Researcher: The target is the GTP-binding protein LepA from Bacteroidota: MTTYIAQFTAKHQILQVEQNSIFIWRQESGAIDTSLLEDKIKRESALHFYELVAGEDYDINQEDILVTIEKTQAFSG

The starting antibody Fv, numbered sequentially along each chain, is: VH: QVQLVQSGAEVKKPGASVKVSCKASGYIFTGYYIHWVRQAPGQGLEWMGYIYPANGVTKYNEKFKGKATMTSDTSASTAYMELSSLRSDDTAVYYCARNMEGDFFAMAYWGQGTTVTVSS VL: DIVMTQSPSTLSASVGDRVTITCKASQSVKKFLAWYQQKPGKAPKLLISDASTLQSGVPSRFSGSGSGTEFTLTISSLQPDDFATYFCQQTYGLSATFGQGTKLEIK

Folding the sequences together gives this model.
Amino acid sequence: MTTYIAQFTAKHQILQVEQNSIFIWRQESGAIDTSLLEDKIKRESALHFYELVAGEDYDINQEDILVTIEKTQAFSG
Amino acid sequence: QVQLVQSGAEVKKPGASVKVSCKASGYIFTGYYIHWVRQAPGQGLEWMGYIYPANGVTKYNEKFKGKATMTSDTSASTAYMELSSLRSDDTAVYYCARNMEGDFFAMAYWGQGTTVTVSS
Amino acid sequence: DIVMTQSPSTLSASVGDRVTITCKASQSVKKFLAWYQQKPGKAPKLLISDASTLQSGVPSRFSGSGSGTEFTLTISSLQPDDFATYFCQQTYGLSATFGQGTKLEIK
């Protein structure tokens, strides 16, 4: 198991809110499935935006979120 | 070891309210989500909502808005769910559950369940 | 809302059988699907996350597959301990939706 970090920007296309952060995960060393990683980041960002702006009166649709992965890094533990 | 220990069974009359507790141990309480799941007799699992103890933010299944109120006490590592204006069809087992690492809706750890019976 | 539909609702099988349970989503949930086992009077137990990732301590005779809208749980050689009710659950949206359950009974 290797720890990976992705630096990303997520933007909600309708609400125009933005998150610049890192996403941390563990997997066996090897190729990163970028499509799956983007999907996981969208889900995390949707939750983040819900907590910031929508509350109970708004639902966040993660398909309205555009994710850009700036870079990824592997760290051996 | 991660544990979620729920309060004991409750018998209530229609119109009353009930508050179920879920005491967490074995992990950092504010680092994870607590979900509440209902199971009526002989029926499937029904997600009611979650609370994130770090900031108190909740999200409810529309069906339970106005019926359920989810809170937490971080100093006691305990989540609560209160059901108001009880009716006989609120009779069910109520579970609390904690998410797994990396997926805030996949429920890796469950309380033992609290049976709430509403009868006249 | 994402609706999860399981089939069959009830399945009768014998020890040693290979069984397959299907779960369909009303829209794509990508690979974000979990499977649970529940025995009478007990809380559900998480078996599989991300459609196919077996949880720690779950026997290797359990496997999951699928993506998008269609998913399967397979038990390769049924054991006495496996007679239970099984639920799928989408973990894609900001809501959790369970399938209605599949009861696996002794034939």

Modeller: The structures and binding effects here may be plausible, but they are computed, not measured.

Researcher: What happens to affinity when heavy-chain Tyr33Thr + light-chain Thr91Arg + light-chain Gly93Phe is introduced?

Modeller: Predicted affinity falls sharply. Heavy-chain position 33 loses its contact with target Leu47 and hydrogen bond to target Glu51. The new arginine sits near target Arg43, probably repelling it, while the phenylalanine only grazes target Gln62. No single mutation can be blamed, and the start remains the baseline.

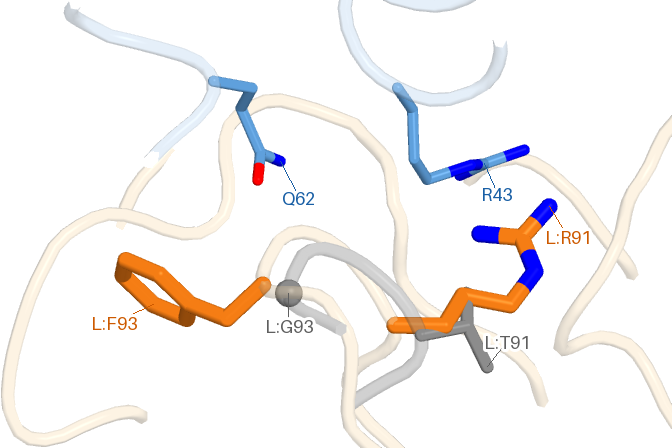
Light-chain Thr91Arg + Gly93Phe near target Arg43 and Gln62, with old side chains gray, new ones orange and target residues blue. Here and below, any dashes link polar atoms that lie close in one sampled model; the text counts only contacts that most of the models share.

Researcher: Is heavy-chain Tyr52Arg + light-chain Lys30Arg + light-chain Asp50Tyr deleterious to binding?

Modeller: Yes, it is predicted to be severely deleterious. The heavy-chain arginine gains a salt bridge to target Glu51, and the light-chain arginine keeps one to target Asp39. The new tyrosine contacts target Leu36, Asp39 and Lys40, but gives up aspartate's salt bridge to Lys40, a possible cause.

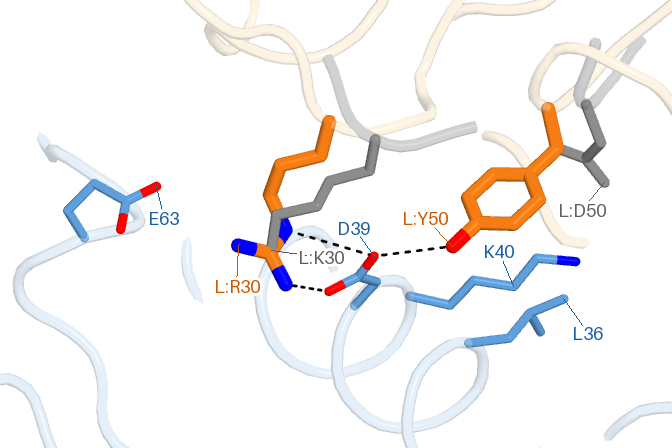
Light-chain Lys30Arg + Asp50Tyr with target Leu36, Asp39, Lys40 and Glu63.

Researcher: Would heavy-chain Tyr52Asn be a gain or a loss?

Modeller: A predicted gain, and it enters the baseline. Tyrosine hardly engages target Glu51, whereas asparagine rests against it and forms a hydrogen bond. Heavy-chain Tyr50 also gains a bond to that glutamate. A compact donor seems to suit the carboxylate.

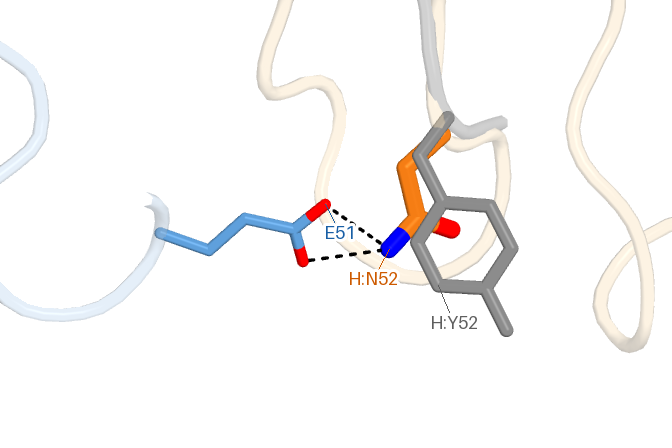
Heavy-chain Tyr52Asn beside target Glu51.

Researcher: Estimate whether light-chain Asp50Gln improves, impairs or maintains binding.

Modeller: It is expected to impair binding. The salt bridge to target Lys40 becomes a hydrogen bond, and heavy-chain Gly102 and Asp103 lose contacts with target Arg43. Polarity apparently cannot substitute for negative charge here.

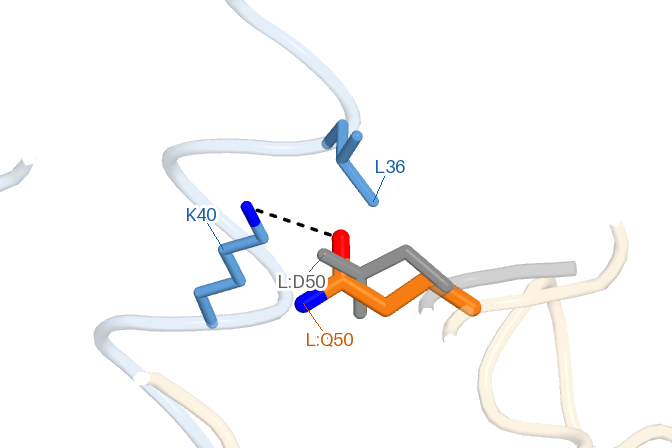
Light-chain Asp50Gln with target Leu36 and Lys40.

Researcher: What verdict would you give heavy-chain Tyr33Asn + Asp103Gly + Phe104Leu?

Modeller: Unfavourable; modelled binding goes down. Asparagine only brushes target Leu47 and lacks tyrosine's bond to target Glu51, while glycine removes a salt bridge to target Arg43. Leucine preserves phenylalanine's contacts with target Glu44 and Leu47. This round cannot separate their effects.

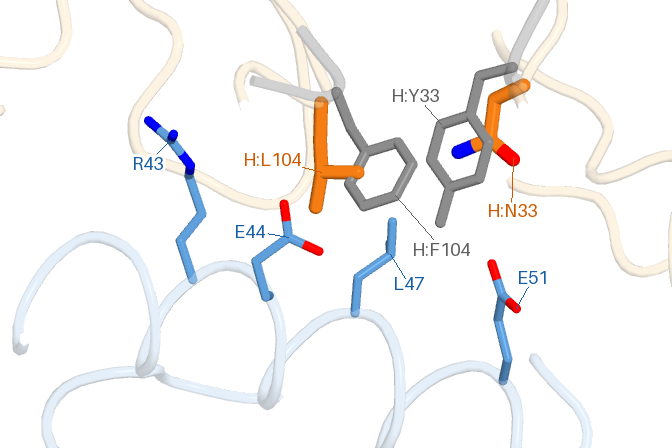
Heavy-chain Phe104Leu + Tyr33Asn with target Arg43, Glu44, Leu47 and Glu51.

Researcher: Is the interaction likely to be reinforced by light-chain Gly93Tyr?

Modeller: No, it is predicted to stay much as it is. Glycine skims target Gln62, and tyrosine only skims that residue and target Asn61, so the ring seems to find little to hold. The baseline keeps glycine.

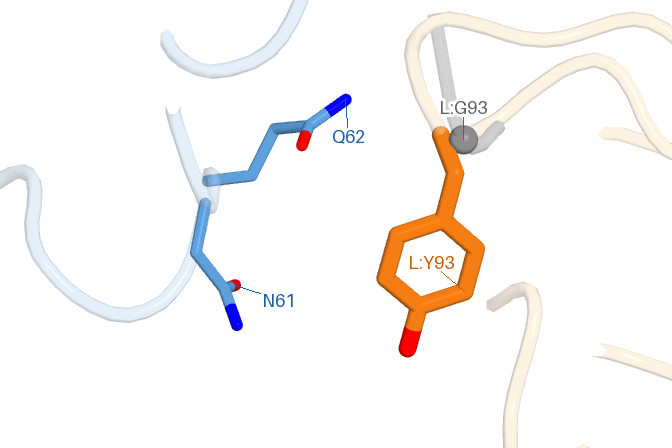
Light-chain Gly93Tyr near target Asn61 and Gln62.

Researcher: What happens to affinity with heavy-chain Asn52His?

Modeller: Computed affinity holds steady. Histidine lies against target Glu51 and hydrogen-bonds to it as asparagine does, suggesting that either modestly sized donor serves. Asparagine stays.

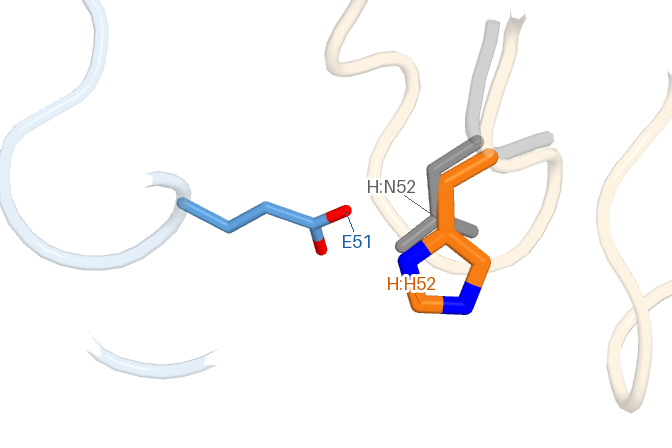
Heavy-chain Asn52His beside target Glu51.

Researcher: Is light-chain Phe32Trp deleterious?

Modeller: Yes, deleterious in the prediction. Tryptophan keeps phenylalanine's contacts with target Asp39, Lys40 and Arg43 and also reaches target Leu36, while heavy-chain Val57 loses touch with target Ala54. The contacts do not clearly explain the drop, though the larger ring may fit this helical surface awkwardly.

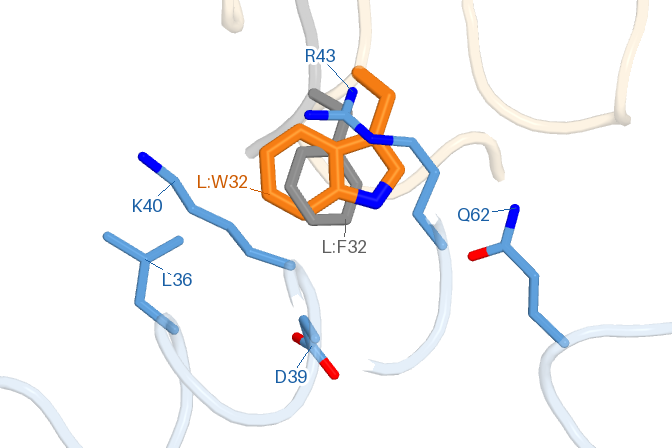
Light-chain Phe32Trp with target Leu36, Asp39, Lys40, Arg43 and Gln62.

Researcher: Would light-chain Asp50Trp be a gain or a loss?

Modeller: A large predicted loss. Tryptophan leans on target Lys40 but cannot form aspartate's salt bridge, and both chains lose contacts with target Arg43. Bulk appears to be a poor replacement for the charge pair.

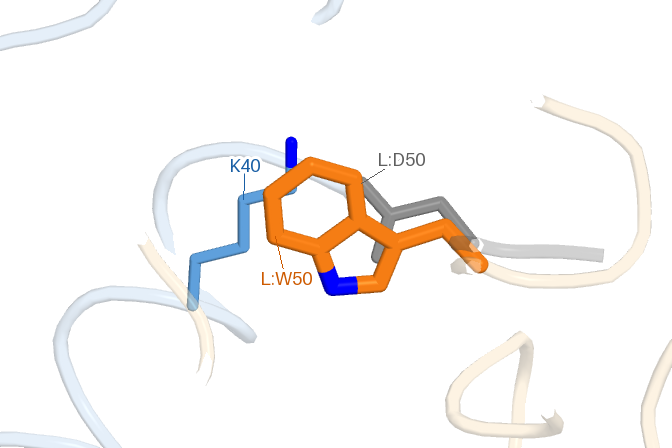
Light-chain Asp50Trp beside target Lys40.

Researcher: Does heavy-chain Asn55Lys + light-chain Lys30Arg + light-chain Asp50Trp improve, impair or maintain binding?

Modeller: It is expected to impair binding greatly. The new lysine turns a hydrogen bond with target Glu51 into a salt bridge, and arginine retains bridges to target Asp39 and Glu63. Tryptophan again removes the bridge to target Lys40, and its effect alone makes it the likely cause.

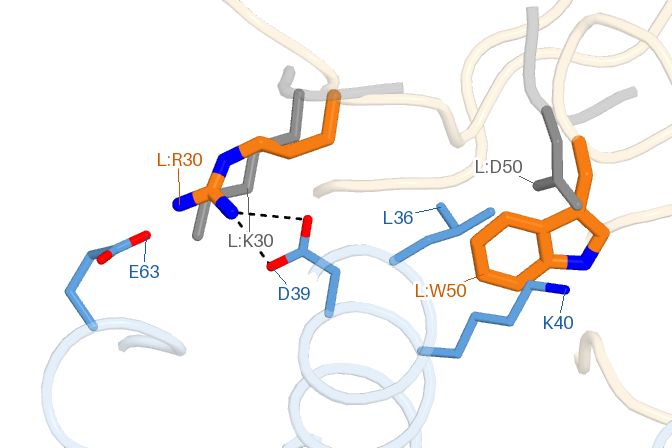
Light-chain Lys30Arg + Asp50Trp with target Leu36, Asp39, Lys40 and Glu63.

Researcher: What is your verdict on heavy-chain Tyr50Asn + light-chain Lys30Met + light-chain Leu94Asp?

Modeller: Unfavourable; predicted binding goes down steeply. Asparagine loses tyrosine's hydrogen bond to target Glu51. Methionine still touches target Asp39 but forfeits the salt bridges to it and target Glu63. Aspartate gives up leucine's hydrophobic packing against target Ala46 and Leu47. Their individual costs are unresolved.

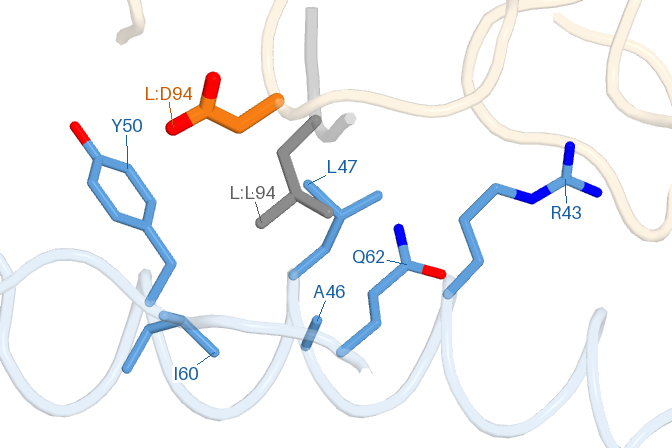
Light-chain Leu94Asp with target Arg43, Ala46, Leu47, Tyr50, Ile60 and Gln62.

Researcher: Is light-chain Phe32Leu likely to reinforce the interaction?

Modeller: Yes, the modelled interaction is reinforced, and leucine joins the baseline. Like phenylalanine, it touches target Asp39, Lys40 and Arg43. Nearby, heavy-chain Gly102 switches its backbone bond from target Arg43 to Lys40, heavy-chain Phe105 gains contact with that arginine, and light-chain Asp50 reaches target Leu36. Given tryptophan's result, a smaller side chain may let its neighbours settle better.

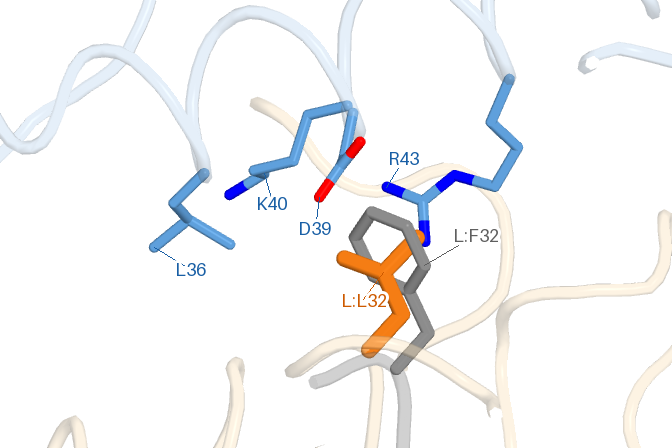
Light-chain Phe32Leu with target Leu36, Asp39, Lys40 and Arg43.

Researcher: What happens to affinity with heavy-chain Asn55Tyr + light-chain Lys31Trp + light-chain Tyr92Thr?

Modeller: Predicted affinity falls a long way. The new tyrosine loses the hydrogen bond to target Glu51, and tryptophan trades a salt bridge with target Asp33 for contact with target Leu36. Threonine keeps the backbone bond to target Gln62 but sheds the side-chain contacts with it and target Glu63. Any of these losses could contribute.

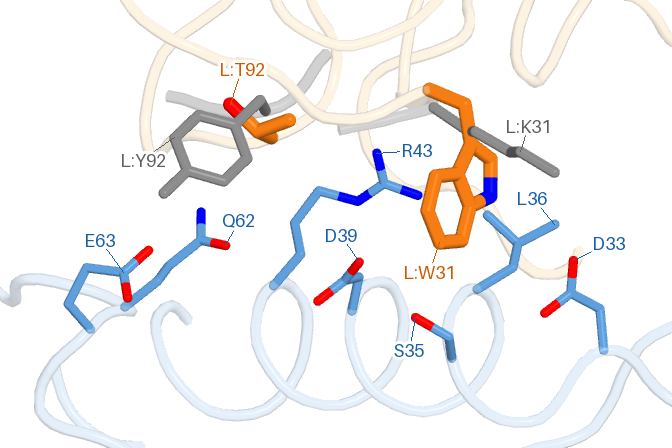
Light-chain Tyr92Thr + Lys31Trp among target residues including Asp33, Leu36, Gln62 and Glu63.

Researcher: On this baseline, is light-chain Gly93Tyr deleterious?

Modeller: No, it is again predicted to be neutral. Where glycine grazes target Gln62, tyrosine makes only glancing contact with target Asn61, Gln62 and Glu63. Contacts elsewhere are both gained and lost, and glycine stays.

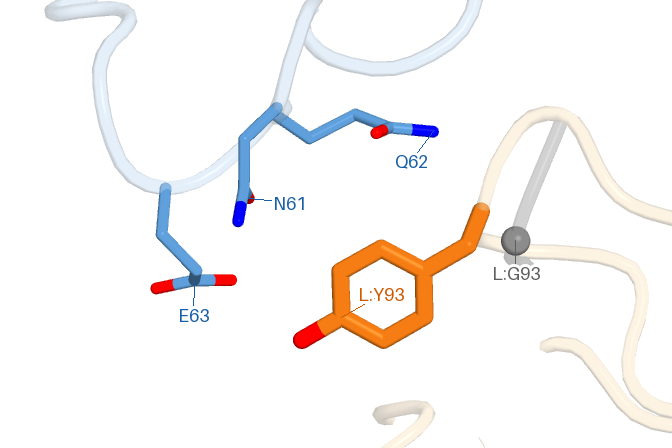
Light-chain Gly93Tyr near target Asn61, Gln62 and Glu63.

Researcher: Would heavy-chain Tyr33Val be a gain or a loss?

Modeller: Neither one, by prediction. Valine loses both the packing against target Leu47 and the bond to target Glu51, so the contacts do not explain the tolerance. Tyrosine stays, but this cautions against blaming its removal for the earlier combined losses.

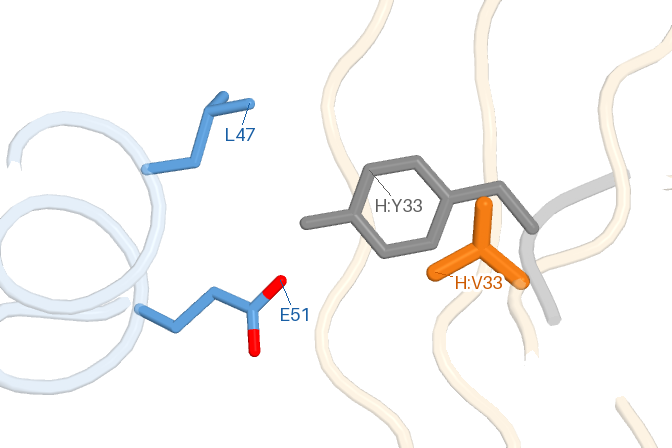
Heavy-chain Tyr33Val with target Leu47 and Glu51.

Researcher: Estimate whether heavy-chain Asn55Ser + heavy-chain Phe104Gly + light-chain Leu94Asp improves, impairs or maintains binding.

Modeller: It is expected to improve binding, and all three enter the baseline. Serine keeps the hydrogen bond to target Glu51. Glycine keeps a backbone bond to target Glu44 but loses the ring's packing there and at target Leu47. Aspartate abandons leucine's contacts with target Arg43, Ala46 and Leu47 and sits near the like-charged target Asp59.

Those changes hardly explain a gain. However, salt bridges form from heavy-chain Lys59 to target Asp59 and from heavy-chain Asp103 to target Lys40, so the loops may settle more favourably. No mutation earns the credit alone.

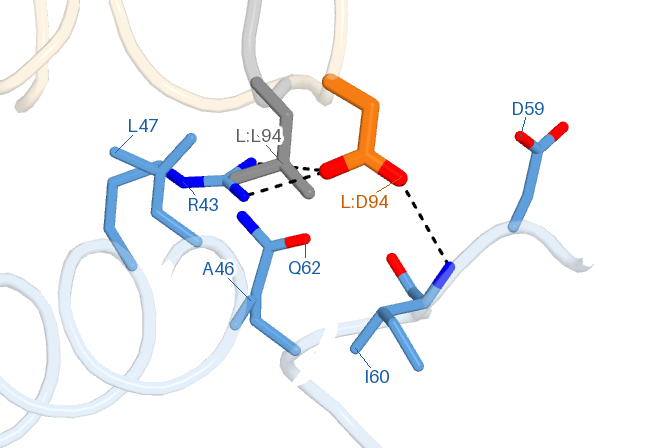
Light-chain Leu94Asp with target Arg43, Ala46, Leu47, Asp59, Ile60 and Gln62.

Researcher: What verdict would you give light-chain Asp50Met?

Modeller: Unfavourable; computed binding goes down sharply. The variant cannot be placed reliably on the target, so its contacts are unknown. Losing aspartate's charge pairing with target Lys40 would fit the other replacements here.

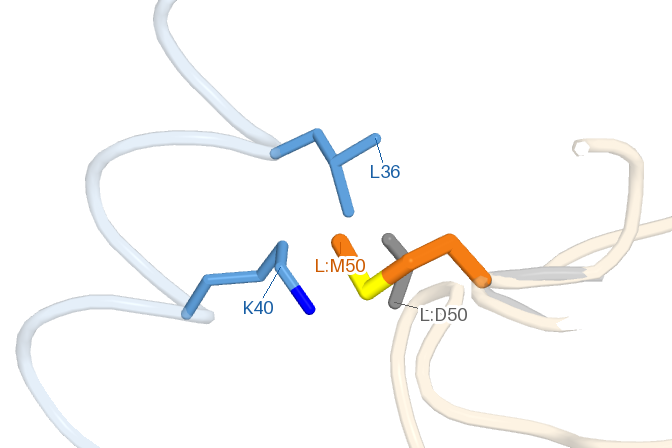
Light-chain Asp50Met laid onto the baseline's pose, with target Leu36 and Lys40.

Researcher: Is the interaction likely to be reinforced by heavy-chain Phe105Leu?

Modeller: No, it is predicted to remain about the same. Phenylalanine rests against target Arg43 and Leu47, whereas leucine only brushes the arginine. The contacts do not show why this costs so little. Phenylalanine stays.

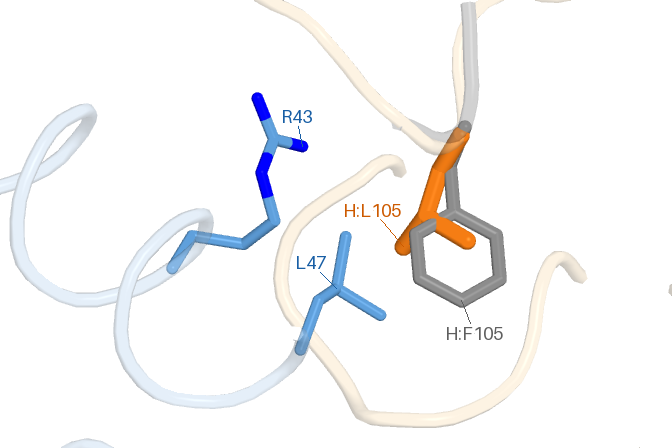
Heavy-chain Phe105Leu with target Arg43 and Leu47.

Researcher: Which design is best overall?

Modeller: The one carrying heavy-chain Tyr52Asn + Asn55Ser + Phe104Gly and light-chain Phe32Leu + Leu94Asp. It is predicted to bind far better than the start, with a confidently modelled interface.

Its sequence is: VH: QVQLVQSGAEVKKPGASVKVSCKASGYIFTGYYIHWVRQAPGQGLEWMGYINPASGVTKYNEKFKGKATMTSDTSASTAYMELSSLRSDDTAVYYCARNMEGDGFAMAYWGQGTTVTVSS VL: DIVMTQSPSTLSASVGDRVTITCKASQSVKKLLAWYQQKPGKAPKLLISDASTLQSGVPSRFSGSGSGTEFTLTISSLQPDDFATYFCQQTYGDSATFGQGTKLEIK

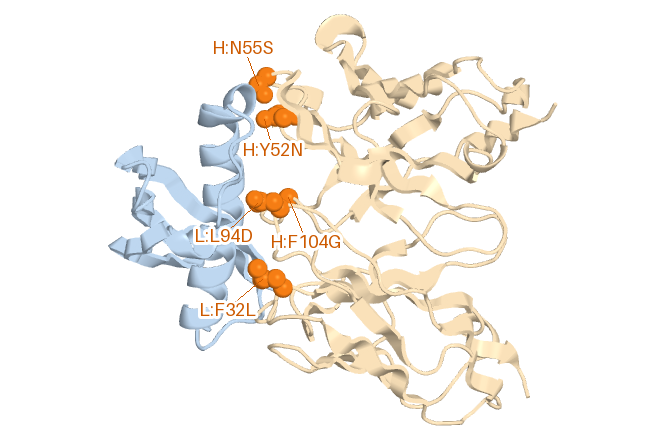
The whole final complex, with the target pale blue, the binder pale orange and side chains that differ from the start as orange spheres.

Researcher: What does this target want from a binder?

Modeller: The predictions most clearly favour aspartate at light-chain 50, opposite target Lys40. They also favour leucine over larger aromatics at light-chain 32, against the helix bearing target Arg43, and a compact donor such as asparagine or histidine at heavy-chain 52, facing target Glu51.

In the modelled interface, light-chain Lys30 and Lys31 and heavy-chain Lys59 pair with target aspartates, heavy-chain Asp103 pairs with target Lys40, and light-chain Tyr92 holds target Gln62 and Glu63, though no round isolates their contributions. Heavy-chain Ser55 and Gly104 with light-chain Asp94 are favoured only as a set.

Heavy-chain 33 tolerates valine, heavy-chain 105 tolerates leucine, and tyrosine at light-chain 93 brings no predicted benefit. The predictions argue against an uncharged residue at light-chain 50, extra bulk at light-chain 32 and, more tentatively, a positive charge beside target Arg43.